The target is a STAS domain-containing protein from Paenibacillaceae.

Target sequence, possibly a single domain: MSQHPYTIEVDQVIKTVHMAVNGVFSQEEYDSFVKDYIAKTSSIQASNFTLRVDCTQMALLGPGEVEKLKGSFARYKETGFAKIIFVISLQQTIIKMQLGRVAREAGLNNVDIVVQ

Starting antibody Fv, numbered sequentially along each chain: VH: EVQLVQSGAEVKKPGASVKVSCKASGYNLALYSIHWVRQAPGQGLEWIGGIVPYYGLAYYRRKFQGRVTMTADTSTSTVYMELSSLRSEDTAVYYCARVAIYRKFGGGAFDYWGQGTLVTVSS VL: DVQVTQSPSSLSASVGDRVTITCRSSQSIDDENILNTLSWYLHKPGKAPQLLIYDASNRASGVPDRFSGSGSGTDFTLTISSLQPEDFATYYCLQRRGYTFTFGQGTKVEIK

Co-folded model of the target and the binder:
């Protein structure tokens, strides 16, 4: 079964941007993701919104993927969400550490990493 | 220093197209979009559209949809606005201006402007 | 679409006068879902527009204290507390809503 590399959906009722990140992005998929993210988040009053990122299907990150993650976290900070939630599975201990480190390095202060 | 430098004045006949350039420097192009605003003689300011240069994401005012195209050359940090099927009422000074993509960096306001480009459409 | 109306269309004033310009939008900036901002600009013939006020009330860098902005919802005001010779110009408000931008029609401030 092919799976879309990401989804981004704005829910104005519960004030949440729902995001899923699946696997690892090719360069083309990363460029598509950034374009879609900007298109969907630059028009909302982001300070009233939560960003919820489902990372449960995310692959382990090599150095190049970590750099792209740093870029994404910088964009999340610049967008100005009220709260950011990363959802992981219990087994994703390395990804939890990667997300935590990159969030600290990006200065992303309103972050929770939750197990589902 | 933030600078937006536009191409020189143009004189065109009705039915032609014009392409105006705006070269940006002195800031992180990834954080800002470039927009175009015009002022026809005796008229107020009018927004035409804008582009996010690195991602090709463009937005046009509905009035100009189908006649305007905005493109970017990120290697030269230059944005272009092309307006086709020109009419005499398109005679105006055309400005480029930057706006932060997100409110954090300037509240969605046009903080730096190009010097303007006079486009004259006459028979 | 958003419509933005300024009042007055023009005014005559003397140096030292207090000047008030209003801007009314057809849609409130108090939208909890859609990015909405209001800004003010000064424009003189032959020069690029200059940002004065962003986010309704914040002065841009280098803008003198005599300029102030206020308002919320649909009604906004630019005030020049003591008009100076360099302030004779046309003033515009601008509303951003989501991806779109709408200028008011302008207010020309002329010397009496």
């Amino acid at each position: 079964m092919s799976q879309h590399p990401y989804t981004i959906e704005v829910d104005q009722v519960i004030k949440t941007v729902h995001m899923a990140v699946n696997g690892v992005f090719s360069q083309e998929e990363y460029d598509s993701f950034v374009k879609d993210y900007i298109a969907k988040t630059s028009s909302i009053q982001a300070s009233n919104f939560t960003l919820r990122v489902d990372c449960t299907q995310m692959a382990l990150l090599g150095p190049g993927e970590v750099e792209k993650l740093k870029g994404s976290f910088a964009r999340y900070k610049e967008t100005g969400f009220a709260k950011i939630i990363f959802v992981i599975s219990l087994q994703q201990t390395i990804i939890k550490m990667q997300l935590g480190r990159v969030a600290r390095e990006a200065g992303l202060n309103n972050v929770d990493i939750v197990v589902q | 220093e933030v600078q937006l430098v536009q191409s020189g004045a143009e004189v065109k006949k009705p039915g032609a197209s014009v392409k105006v350039s705006c070269k940006a420097s002195g800031y992180n192009l990834a954080l800002y979009s470039i927009h175009w605003v015009r002022q026809a003689p005796g008229q107020g300011l009018e927004w035409i559209g804008g582009i996010v240069p690195y991602y090709g994401l463009a937005y046009y005012r509905r009035k100009f949809q189908g006649r305007v195209t905005m493109t970017a050359d990120t290697s030269t940090s230059t944005v272009y606005m092309e307006l086709s099927s020109l009419r005499s009422e398109d005679t105006a000074v055309y400005y480029c201006a930057r706006v932060a993509i997100y409110r954090k960096f300037g509240g969605g306001a046009f903080d730096y402007w190009g010097q303007g480009t006079l486009v004259t459409v006459s028979s | 679409d958003v419509q933005v109306t300024q009042s007055p269309s023009s005014l005559s004033a003397s140096v030292g006068d207090r000047v008030t310009i209003t801007c009314r939008s057809s849609q409130s900036i108090d939208d909890e879902n859609i990015l909405n901002t209001l800004s003010w600009y000064l424009h003189k013939p032959g020069k690029a527009p200059q940002l004065l006020i962003y986010d309704a009330s914040n002065r841009a860098s280098g803008v003198p204290d005599r300029f102030s902005g206020s308002g919320s919802g649909t009604d906004f005001t630019l005030t020049i507390s003591s008009l100076q010779p360099e302030d004779f110009a046309t003033y515009y408000c601008l509303q951003r809503r989501g991806y779109t931008f709408t200028f008011g029609q302008g207010t020309k401030v002329e010397i009496k």

All structures and binding effects here are computed rather than measured, so they may be mistaken.

## Mutant 1: CDR-H1

Problem: Heavy-chain residue H:L31 grazes target E78 (light-chain residues take L:, target residues no prefix). What does H:L31N do?

Solution: It gives a far poorer predicted binder, with no reliable placement on the target. So faint a contact does not explain the loss. The starting design remains our template.

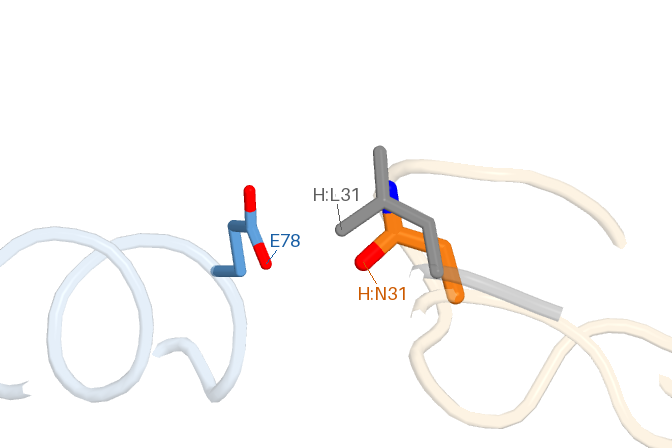
H:L31N beside E78, with the old side chain gray, the new one orange and the target blue. Each close-up shows one of several predicted models, with close polar atoms joined by dashes; only those that persist from model to model count as bonds in the text.

## Mutant 2: Three aromatics

Problem: H:Y102 rests against E78 and T79, and H:F105 against E78. L:Y99 contacts A39, S42 and S43 and hydrogen-bonds to the A39 backbone. How do H:Y102M, H:F105L and L:Y99W fare together?

Solution: The calculation has no real preference, so the template stays. H:M102 touches S42, E78 and T79, H:L105 makes no lasting contact, and L:W99 hydrogen-bonds to S42. These particular rings seem replaceable.

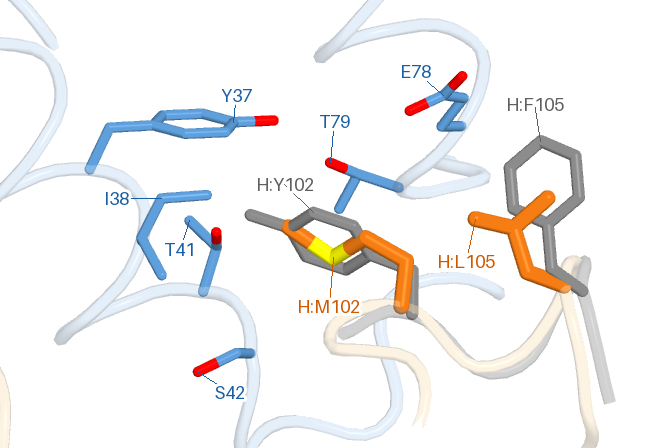
H:Y102M and H:F105L with target Y37, I38, T41, S42, E78 and T79.

## Mutant 3: CDR-L3

Problem: L:G98 only brushes S42 and S43. What happens when L:G98Y adds a ring?

Solution: The mutant is strongly disfavored by the calculation, and its binding mode is uncertain. The loop may need glycine's small size or backbone freedom.

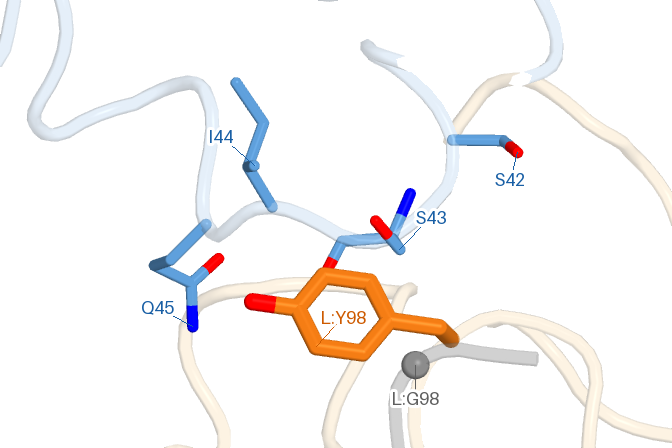
L:G98Y overlaid on the template's pose, beside target S42 to Q45.

## Mutant 4: Three loops

Problem: H:L57 lies against helical K35, I38 and A39. H:R103 hydrogen-bonds to Q45, which L:N36 grazes. What follows from H:L57S, H:R103K and L:N36E?

Solution: The mutant underperforms in silico and cannot be placed reliably. Serine may cover the helix less well than leucine, but the three effects cannot be separated.

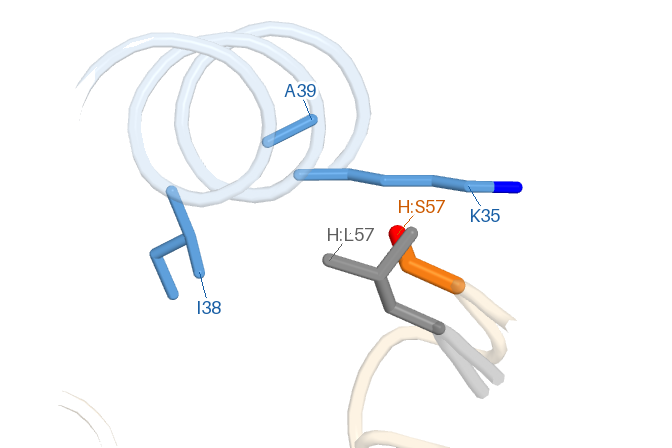
H:L57S with target K35, I38 and A39.

## Mutant 5: Exchanging rings

Problem: H:Y55 covers V34 and I38, H:F105 touches E78, and L:Y99 spans A39, S42 and S43. What about H:Y55L, H:F105K and L:Y99H?

Solution: Predicted binding is about unchanged, and the template stays. H:L55 keeps both contacts, suggesting that a nonpolar side chain suffices there. H:K105 disengages, while L:H99 leaves A39 and hydrogen-bonds to S42. L:R96 loses its bond to the S42 backbone.

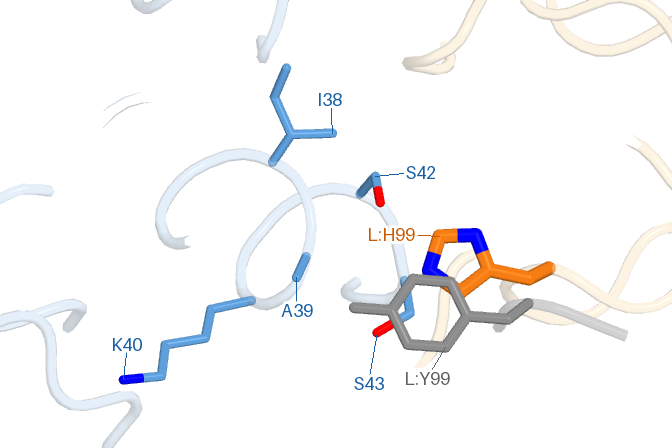
L:Y99H with target A39, S42 and S43.

## Mutant 6: CDR-H2 and CDR-L1

Problem: H:L57 covers K35, I38 and A39, and L:D31 skims Q45. L:N33 touches Q12, hydrogen-bonds to K15 and pairs backbones with Q45. How do H:L57G, L:D31N and L:N33Y fare?

Solution: The calculation heavily disfavors them and yields no trustworthy complex. Removing leucine's packing or crowding asparagine's polar site could each contribute.

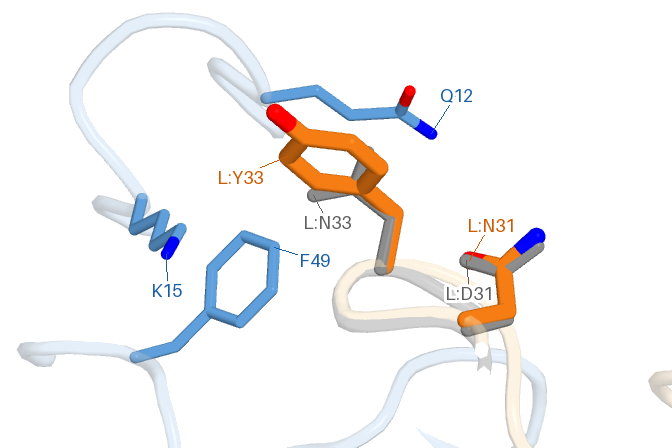
L:N33Y and L:D31N with target Q12, K15 and F49.

## Mutant 7: Two arginines and a serine

Problem: H:K104 leans on E78, L:L35 touches I44 and pairs backbones with S43, and L:N36 grazes Q45. What do H:K104R, L:L35R and L:N36S do?

Solution: This mutant is a better predicted binder and becomes the template. Both arginines keep their predecessors' contacts, and L:R35 adds packing against S43. L:S36 makes no stable contact, and H:R103 loses its Q45 bond. Arginine's long, polar-tipped side chain may suit the S43 loop, though no mutation is isolated.

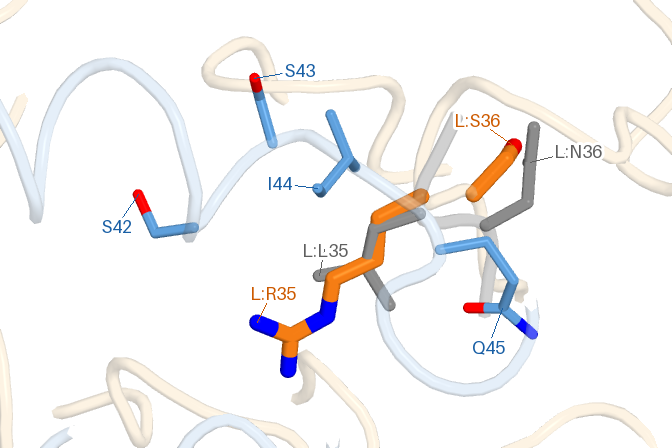
L:L35R and L:N36S with target S42 to Q45.

## Mutant 8: Neighbors in CDR-H3

Problem: H:Y102 now hydrogen-bonds to T41 and also contacts S42, E78 and T79, while H:R103 has no steady partner. What comes of H:Y102F and H:R103P?

Solution: The pair outperforms the template in silico and is carried forward. H:F102 meets R75 and E78, H:P103 meets T79, and H:R104 gains a backbone-to-backbone hydrogen bond with E78. Proline may stiffen the loop in a useful shape, or losing the hydroxyl may let the ring resettle.

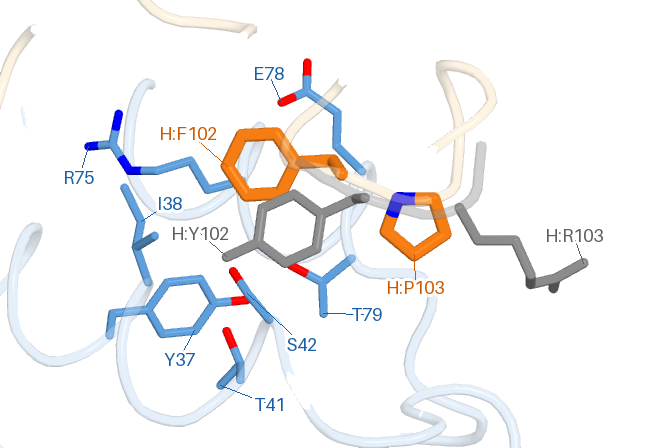
H:Y102F and H:R103P with target T41, S42, R75, E78 and T79.

## Mutant 9: Short polar side chains

Problem: H:G56 brushes K35, and H:F102 contacts R75 and E78. L:E32 forms a salt bridge with K15 and a backbone hydrogen bond to N48. What about H:G56N, H:F102N and L:E32D?

Solution: A much poorer predicted binder results, with no dependable pose. Lost ring packing, a shorter reach toward K15 and lost glycine flexibility are all plausible causes.

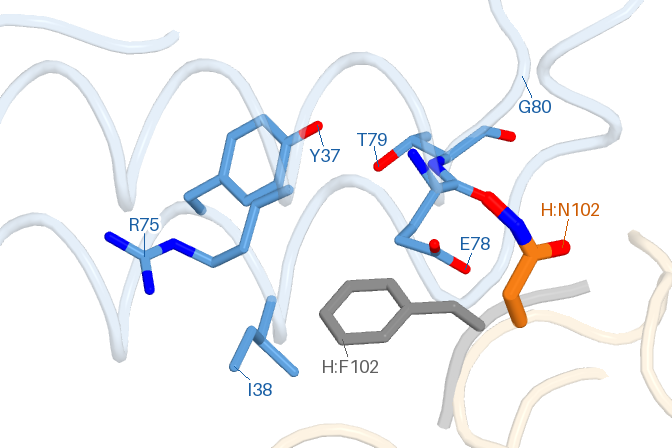
H:F102N with target Y37, I38, R75, E78 and T79.

## Mutant 10: CDR-H2

Problem: H:V52 barely reaches I38, while H:Y55 covers V34, K35 and I38. How do H:V52A and H:Y55R fare?

Solution: They underperform badly in silico. H:R55 retains V34 and K35, but neither position holds I38. Uncovering this hydrophobic residue and bringing positive charge near K35 probably both cost something.

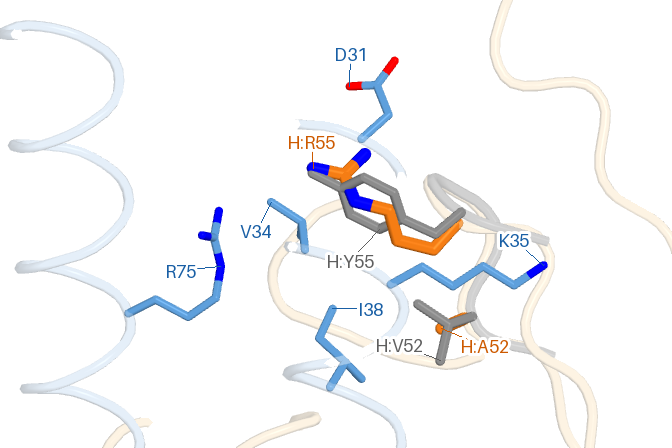
H:Y55R and H:V52A with target D31, V34, K35 and I38.

## Mutant 11: Ring to methyl

Problem: H:F105 rests on E78. What does H:F105A alone do?

Solution: It is favored by the calculation and joins the template. Alanine still touches E78, H:V52 settles against I38, and H:R104 gains G80 while escaping the like charge of K77. Leucine and lysine here brought no gain in earlier combinations, so small size may be what lets the loop seat.

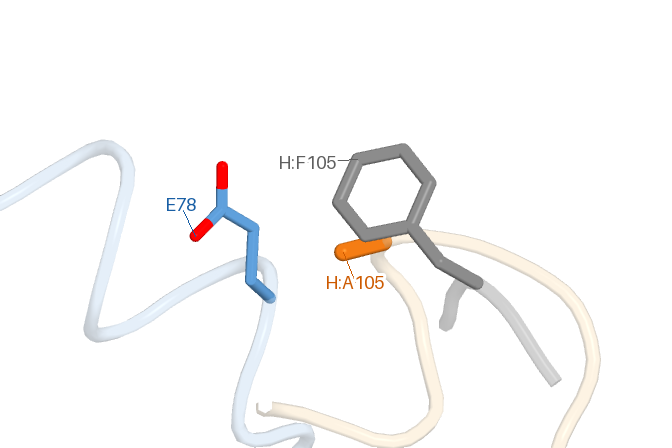
H:F105A with target E78.

## Mutant 12: Neighbors in CDR-L1

Problem: L:N33 engages Q12, K15 and Q45, while L:I34 skims S43 to Q45. What follows from L:N33D and L:I34L?

Solution: The mutant is a poorer predicted binder. Both positions keep their partners, L:D33 forms a salt bridge with K15, and L:R96 bonds to the S42 backbone. However, H:R104 loses its E78 backbone bond and G80 contact, and H:A105 leaves E78. These distant losses may outweigh the new charge pair.

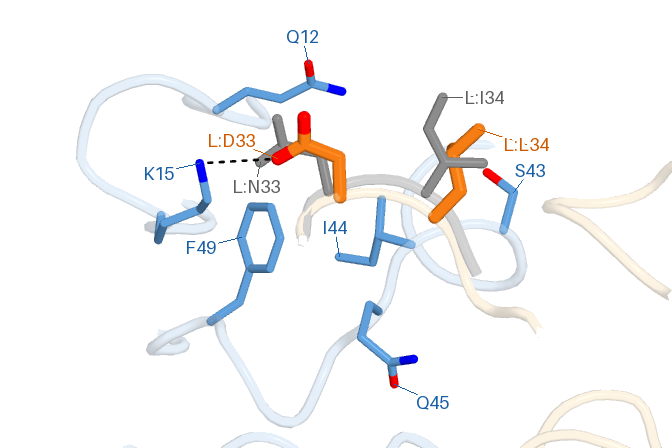
L:N33D and L:I34L with target Q12, K15 and S43 to Q45.

## Mutant 13: Two hydrophobic positions

Problem: H:L57 contacts I38 and A39, and H:F102 now nestles among Y37, I38, T41, S42, E78 and T79. What do H:L57Y and H:F102M do?

Solution: The calculation strongly disfavors them, leaving the pose unresolved. Methionine is tolerated in mutant 2, which casts suspicion on the bulky tyrosine, although position H:102 has different contacts now.

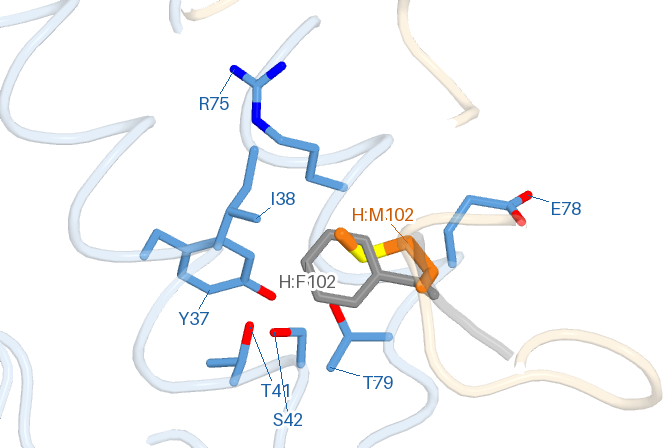
H:F102M with target Y37, I38, T41, S42, E78 and T79.

## Mutant 14: Smaller side chains

Problem: H:N28 has no regular partner. H:R104 pairs backbones with E78 and touches G80, and L:Y99 hydrogen-bonds to A39 and S43. How do H:N28S, H:R104A and L:Y99V fare?

Solution: They roughly tie with the template in silico and are not kept. H:S28 stays free, L:V99 touches S42 and S43, and H:F102 trades Y37, T41 and S42 for R75. H:A104 preserves the E78 backbone bond, which may matter more than its side chain.

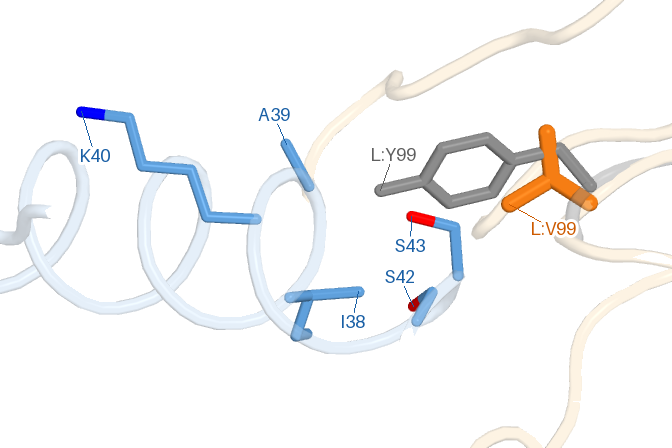
L:Y99V with target A39, S42 and S43.

## What the target wants

The best design is mutant 11, a far better predicted binder than the start, with a confidently modelled interface. It carries H:Y102F, H:R103P, H:K104R, H:F105A, L:L35R and L:N36S.

Final sequence: VH: EVQLVQSGAEVKKPGASVKVSCKASGYNLALYSIHWVRQAPGQGLEWIGGIVPYYGLAYYRRKFQGRVTMTADTSTSTVYMELSSLRSEDTAVYYCARVAIFPRAGGGAFDYWGQGTLVTVSS VL: DVQVTQSPSSLSASVGDRVTITCRSSQSIDDENIRSTLSWYLHKPGKAPQLLIYDASNRASGVPDRFSGSGSGTDFTLTISSLQPEDFATYYCLQRRGYTFTFGQGTKVEIK

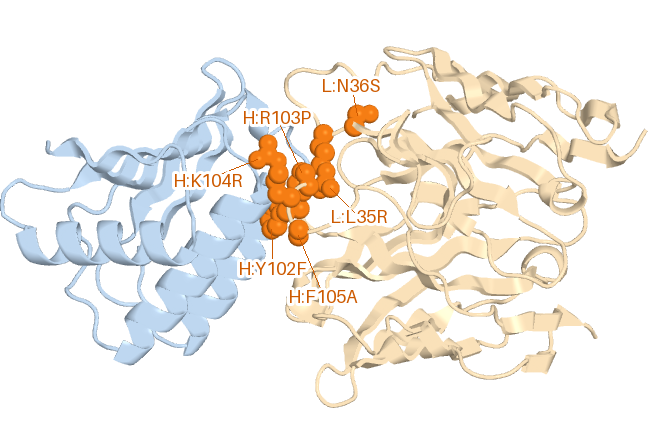
The final complex, with the target pale blue, the binder pale orange and the changed side chains as orange spheres.

The predictions favor hydrophobic cover for the helix around I38, supplied by H:V52, H:Y55, H:L57 and H:F102. Beside E78 and T79, they favor proline at H:103, a backbone bond from H:104 and a small residue at H:105, the only gain traced to one mutation.

On the light chain, they favor polar partners: acidic L:E32 and neutral L:N33 at K15, and L:R35 along the S42–S43 backbone. L:99 accepts varied side chains.

The predictions argue against H:L31N and L:G98Y individually. From combined mutations, they also caution against replacing H:L57 or L:N33, putting positive charge at H:55, or making H:102 small and polar.